# Exploring a minibinder interface on an acetyltransferase

The surface covered by this binder centred on a long target helix bearing acidic, greasy and polar side chains, and extended onto nearby loops and strands. The target was an acetyltransferase from Bombilactobacillus mellifer, and the binder a helical miniprotein of 69 residues.

Target sequence: MFISPQFVSDNLPVQLVLPDLNQAKALFAIIANHRDDLKPWMAWVTTVKSIEDEEAFLLNSQQQMYKQKLFLLTICVEGSPAGVITLYDLDFPNHHGKVSYWLSPQYQGHGIASRCLERVLAYAFNQLHLHKLQVWADAFNYKAQHVAQRMGFEHEATMKEELFFNDRYHDMEVFCYVNLAQNV

Starting binder: DEDDEVREFIRRAQEELDADDDDSEDTRRLRLAIRYLEALVNGEKGRYSNVSTEDLIDFIERLLAARRQ

All structures were computed, and every statement about binding is a prediction from a modelled interface, not a measurement. Each mutant carried three binder mutations and was compared with the baseline, the best design up to that point.

## 1. Arg28 to Ser, Arg29 to Tyr, Arg35 to Glu

This mutant was predicted to bind far more weakly, and it could not be placed reliably. In the baseline's second helix, Arg28 and Arg35 formed salt bridges with target Glu55 and Asp53, while Arg29 lay against target Leu59. Removing positive charge and adding a carboxylate probably suited this acidic patch poorly.

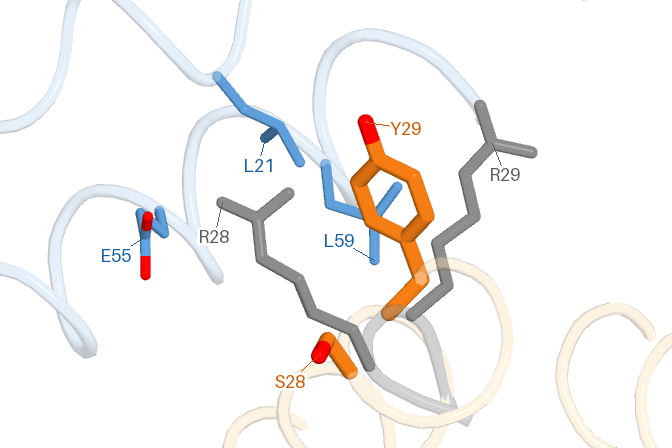
Arg29 to Tyr and Arg28 to Ser, overlaid on the baseline pose near target Leu21, Glu55 and Leu59, with old side chains gray, new ones orange and target residues blue. Each close-up shows one of several predicted models, with close polar atoms joined by dashes; the description keeps to bonds found in a majority of the models.

## 2. Asp55 to Tyr, Leu56 to Tyr, Phe59 to Trp

Computed binding fell sharply, leaving no trustworthy pose. In the binder's third helix, Asp55 had paired with target Lys67 and Lys69, Leu56 had grazed target Asn60, and Phe59 had rested on target Leu59 and Gln63. Lost charge pairing or crowding by larger rings could have been responsible.

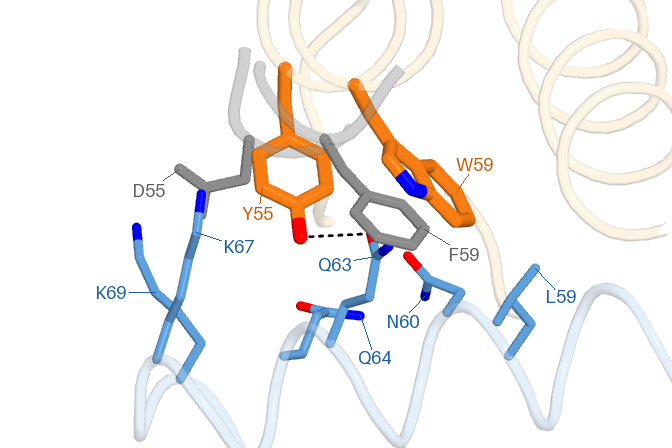
Asp55 to Tyr and Phe59 to Trp near target Leu59, Gln63, Lys67 and Lys69.

## 3. Asp26 to Leu, Val51 to Ile, Leu56 to Asn

The modelled interaction got stronger, and this mutant became the baseline. The amide of Asn56 hydrogen-bonded to target Asn60, which leucine had only brushed, and binder Tyr36 gained a bond to the same residue. Ile51, in the binder's loop, just reached target Gln64, while position 26 made no lasting contact. Better polar pairing around Asn60 was a plausible cause, though no mutation was tested alone.

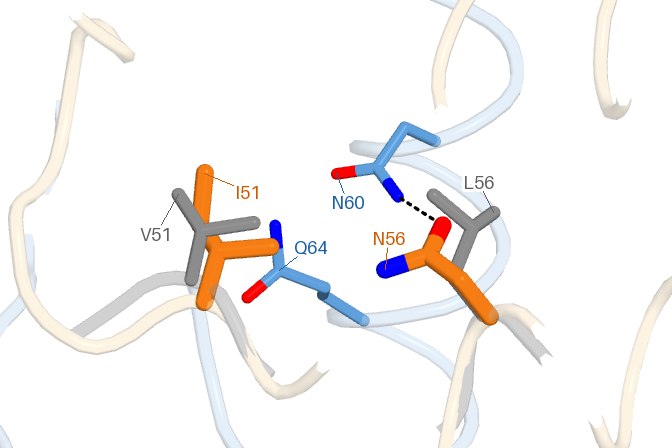
Leu56 to Asn and Val51 to Ile beside target Asn60 and Gln64.

## 4. Arg29 to Ala, Lys45 to Asp, Asn50 to Gly

The prediction was essentially unchanged, so the baseline stayed. Ala29 hardly reached target Leu59, Asp45 gave up lysine's contacts with target Ala43 and the Phe164 backbone, and Gly50 lost a glancing touch on target Asp89. Those contacts appeared dispensable, unless a new backbone hydrogen bond between binder Glu44 and target Thr47 compensated.

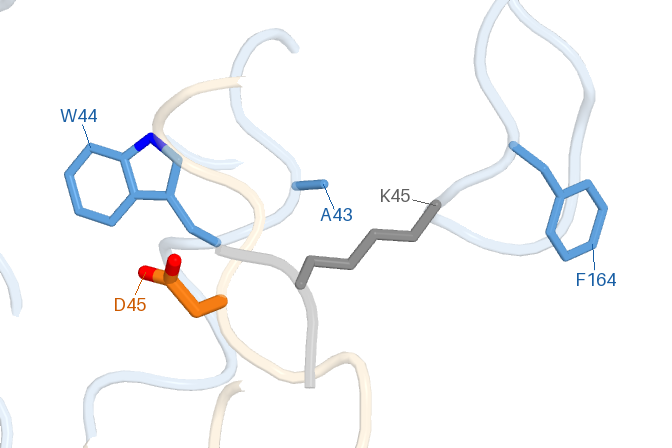
Lys45 to Asp near target Ala43, Trp44 and Phe164.

## 5. Arg28 to Gln, Arg47 to Leu, Ile51 to Glu

This mutant came out far behind in the prediction. Gln28 lost the salt bridge to target Glu55, and Glu51 only skimmed target Gln64. In the binder's loop, Arg47 had lain against target Trp44 and Phe57 while pairing with Glu54; leucine retained only Trp44. Arginine offers both a greasy stem and a charged tip, and both may have mattered.

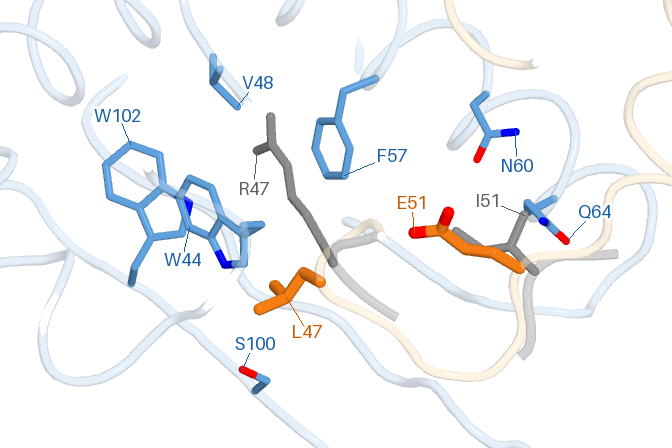
Arg47 to Leu and Ile51 to Glu near target Trp44, Phe57, Asn60 and Gln64.

## 6. Tyr36 to Phe, Asn50 to Ser, Ile51 to Gln

Computed binding held about level, and the baseline was retained. Phe36 still covered target Ala56, Phe57 and Asn60 but lacked the hydroxyl that had bonded to Asn60. Gln51 added a hydrogen bond to target Gln64, and Ser50 stayed marginal. The ring at 36 seemed more important than its hydroxyl, although the new bond could have masked a loss.

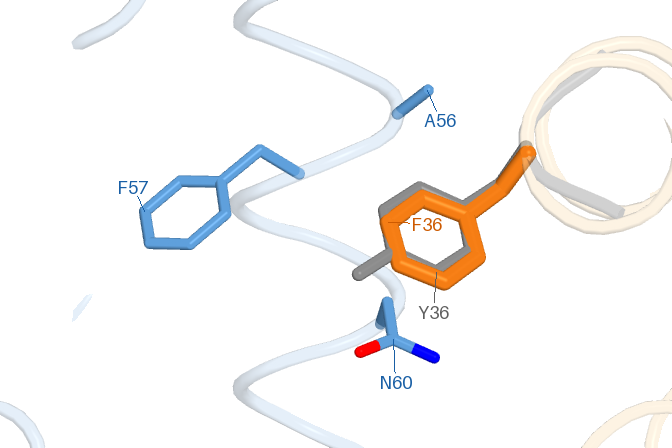
Tyr36 to Phe against target Ala56, Phe57 and Asn60.

## 7. Leu17 to Val, Lys45 to Pro, Asn50 to Gly

The calculation favored this mutant, which replaced the baseline. Pro45 gave up lysine's bond to the target Phe164 backbone but nestled against target Ala43 and Thr47. Binder Leu32 and Ile51 also settled onto target Glu52 and Gln64, respectively. Val17 had no stable target contact and Gly50 very little. Proline restricts a backbone and glycine frees it, so together they may have improved the loop's fit.

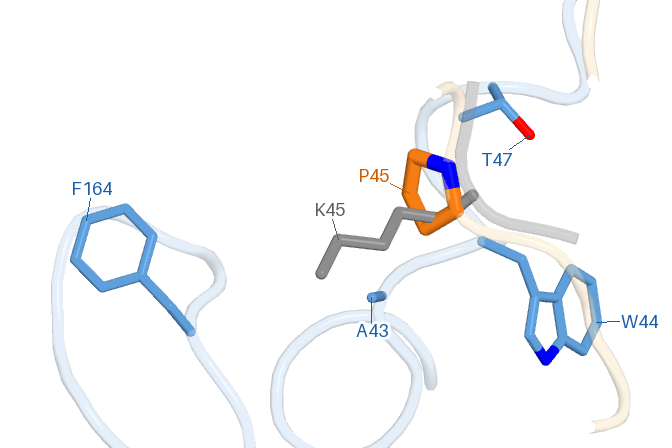
Lys45 to Pro near target Ala43, Trp44, Thr47 and Phe164.

## 8. Tyr48 to Met, Asn56 to Leu, Phe59 to Thr

Much weaker binding was predicted. Binder Tyr48 had occupied a pocket of target Phe57, Leu70, Leu72, Thr86 and Tyr88; methionine kept only Leu70 and leaned on Asn60. Leu56 could not hydrogen-bond to target Asn60, and Thr59 left target Leu59, though it bonded to Gln64. Losing aromatic packing probably contributed.

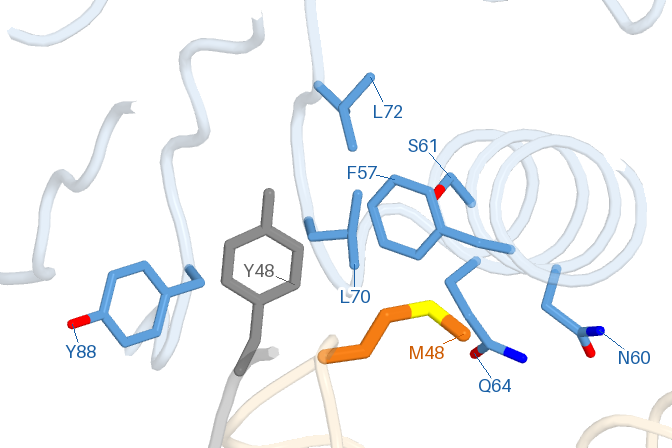
Tyr48 to Met among target Phe57, Asn60, Leu70, Leu72 and Tyr88.

## 9. Asp3 to Ala, Asp22 to Ser, Tyr48 to Phe

The modelled interaction barely moved, and the mutations were not kept. Positions 3 and 22 did not engage the target. Phe48 preserved all of tyrosine's packing and lost only the hydrogen bond to target Thr86, suggesting that the pocket mainly needed the ring.

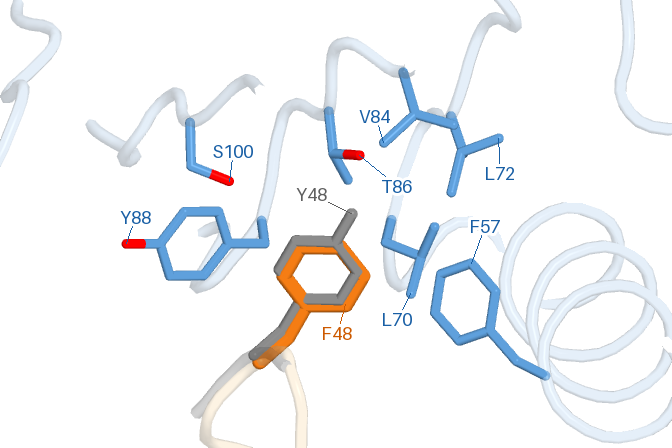
Tyr48 to Phe among target Phe57, Leu70, Leu72, Thr86 and Tyr88.

## 10. Tyr36 to Asn, Ser49 to His, Asp55 to Trp

The calculation strongly disfavored this mutant. Asn36 bonded to the backbone of target Ala56 but abandoned Phe57 and Asn60. His49 lost serine's hydrogen bond to target Asp89, and Trp55 touched target Lys67 without aspartate's charge pairing. Binder Arg29 also moved from target Leu59 to Leu21 and Gln62, hinting at a shifted interface.

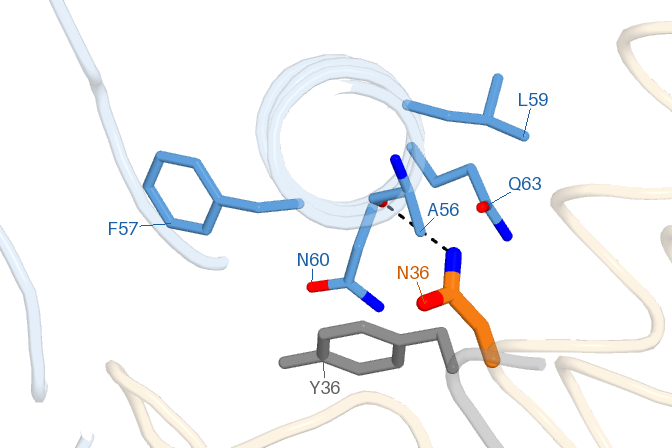
Tyr36 to Asn near target Ala56, Phe57 and Asn60.

## 11. Gly50 to Asn, Thr53 to Ser, Asn56 to Leu

Computed binding went down. Leu56 forfeited the hydrogen bond to target Asn60, while positions 50 and 53 still made little or no contact. Binder Tyr48 and Ser49 also lost their bonds to target Thr86 and Asp89. Reverting two earlier mutations may have unsettled the loop, but their effects could not be separated.

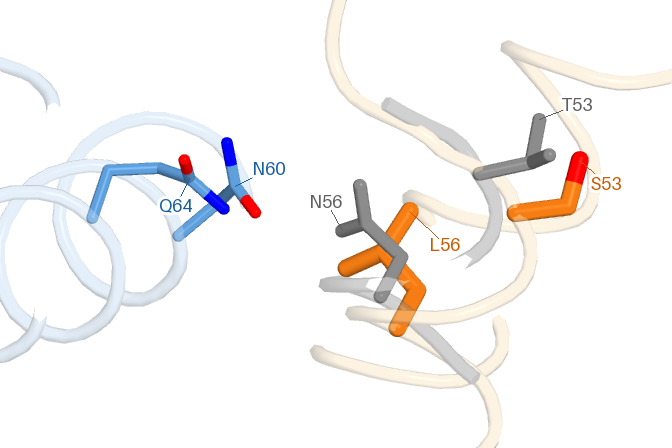
Asn56 to Leu and Thr53 to Ser, with target Asn60 and Gln64.

## 12. Arg35 to Lys, Gly50 to Arg, Asp55 to Ser

This mutant was predicted to bind more weakly. Lys35 kept the salt bridge to target Asp53 but lost arginine's hydrogen bond to target Ser50. Neutral Ser55 could not form salt bridges with target Lys67 and Lys69, and Arg50 scarcely met target Asp89. Either lost polar interaction could explain the decline.

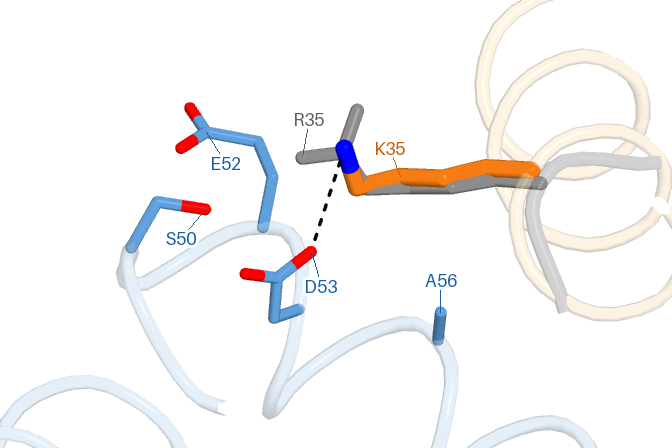
Arg35 to Lys near target Ser50, Glu52, Asp53 and Ala56.

## 13. Arg29 to Trp, Glu44 to Tyr, Gly50 to Ser

The mutant came out behind in the prediction. Trp29 lay on target Leu59 as arginine had, Tyr44 made fuller contact with target Thr47, and the Ser50 backbone bonded to target Asp89. Binder Leu32 did slip off target Glu52, but the contacts offered no clear explanation.

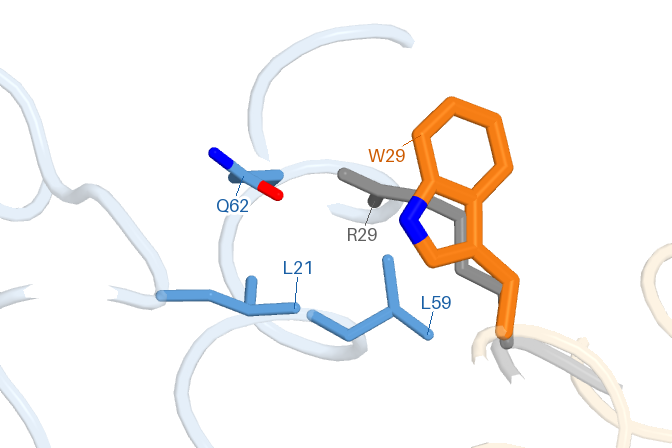
Arg29 to Trp beside target Leu21, Leu59 and Gln62.

## 14. Arg29 to Tyr, Pro45 to Lys, Arg47 to Glu

The modelled interaction got much weaker. Glu47 stayed against target Trp44 and Phe57 and bonded to Trp102, but put a negative charge beside target Glu54. Tyr29 added contact with target Leu21, and Lys45 still touched target Ala43. Binder Tyr36 and Tyr48 lost their hydrogen bonds. Turning a salt bridge into repulsion was a likely contributor.

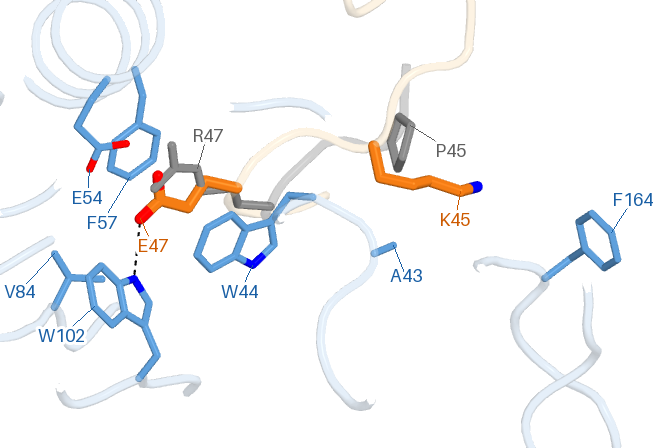
Arg47 to Glu and Pro45 to Lys near target Ala43, Trp44, Glu54, Phe57 and Trp102.

## 15. Arg35 to Leu, Tyr36 to Asn, Phe59 to Glu

Computed binding dropped steeply. Leu35 touched target Glu52 and Ala56 but lost the polar links to Ser50 and Asp53. Asn36 again fell short of target Phe57, and Glu59 bonded to target Gln63 while leaving Leu59. New hydrogen bonds apparently could not replace the lost rings and charge.

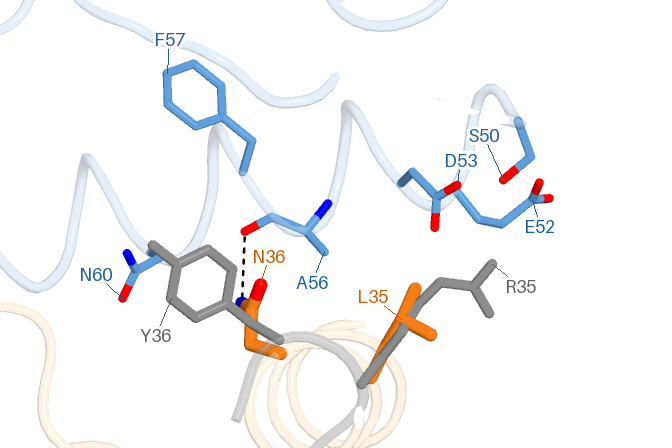
Arg35 to Leu and Tyr36 to Asn near target Ser50, Asp53, Ala56 and Phe57.

## 16. Arg29 to Tyr, Arg35 to Val, Arg47 to Trp

This mutant was heavily disfavored by the calculation, and its position on the target was uncertain. Arg29 had rested on target Leu59, while Arg35 and Arg47 had paired with target Asp53 and Glu54. Uncharged replacements presumably left that acidic patch without partners.

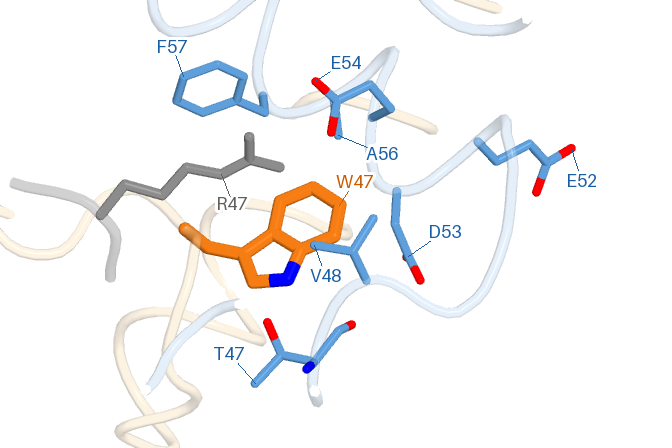
Arg47 to Trp, overlaid on the baseline pose near target Asp53, Glu54 and Phe57.

## 17. Pro45 to Arg, Tyr48 to Leu, Asp55 to Leu

The prediction put this mutant far behind. Arg45 lost proline's hold on target Ala43 and Thr47, and Leu48 reached only Phe57 and Thr86 in the target pocket. Leu55 lay against target Lys67 and Lys69 without balancing their charge. Greasiness alone seemed a poor substitute for a ring or a carboxylate.

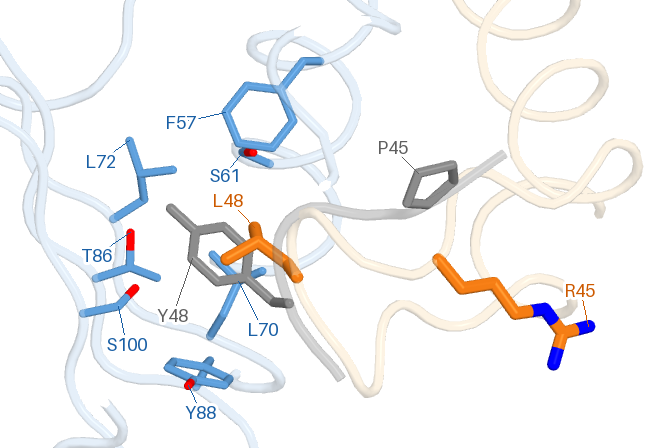
Tyr48 to Leu and Pro45 to Arg, with target Phe57, Leu70, Leu72, Thr86 and Tyr88.

## What the target wanted from a binder

The best design was mutant 7, which carried Val17, Leu26, Pro45, Gly50, Ile51 and Asn56. It had a confidently modelled interface and was predicted to bind more tightly than the start.

Final binder: DEDDEVREFIRRAQEEVDADDDDSELTRRLRLAIRYLEALVNGEPGRYSGISTEDNIDFIERLLAARRQ

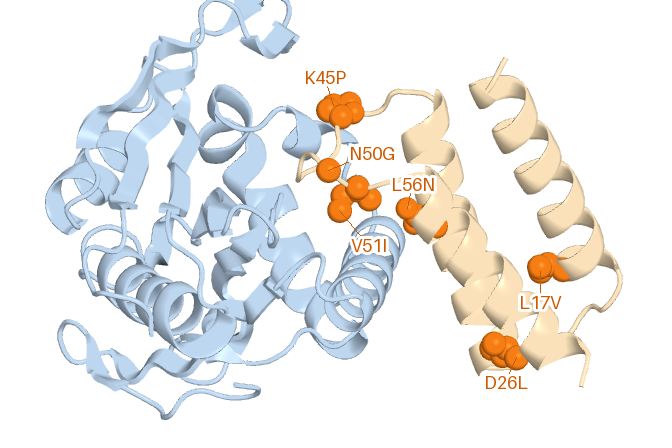
The final complex, with the target pale blue, the binder pale orange and side chains that differ from the start as orange spheres.

Because mutations came in groups, individual preferences remained inferences. The predictions favored arginines at binder positions 28, 35 and 47, facing target Glu55, Asp53 and Glu54, and aspartate at 55, facing target Lys67 and Lys69. They favored tyrosine or phenylalanine at 36, over target Ala56 and Phe57, and at 48, in the pocket beside Phe57. Binder Phe59 and the never-mutated Leu32 covered target Leu59.

Around this core, the calculations favored designs with Asn56 bonding to target Asn60, Ser49 bonding to target Asp89, and a loop containing Pro45 and Gly50. They argued against removing or reversing the paired charges, replacing the rings with non-aromatic side chains, or adding large aromatics at binder position 29.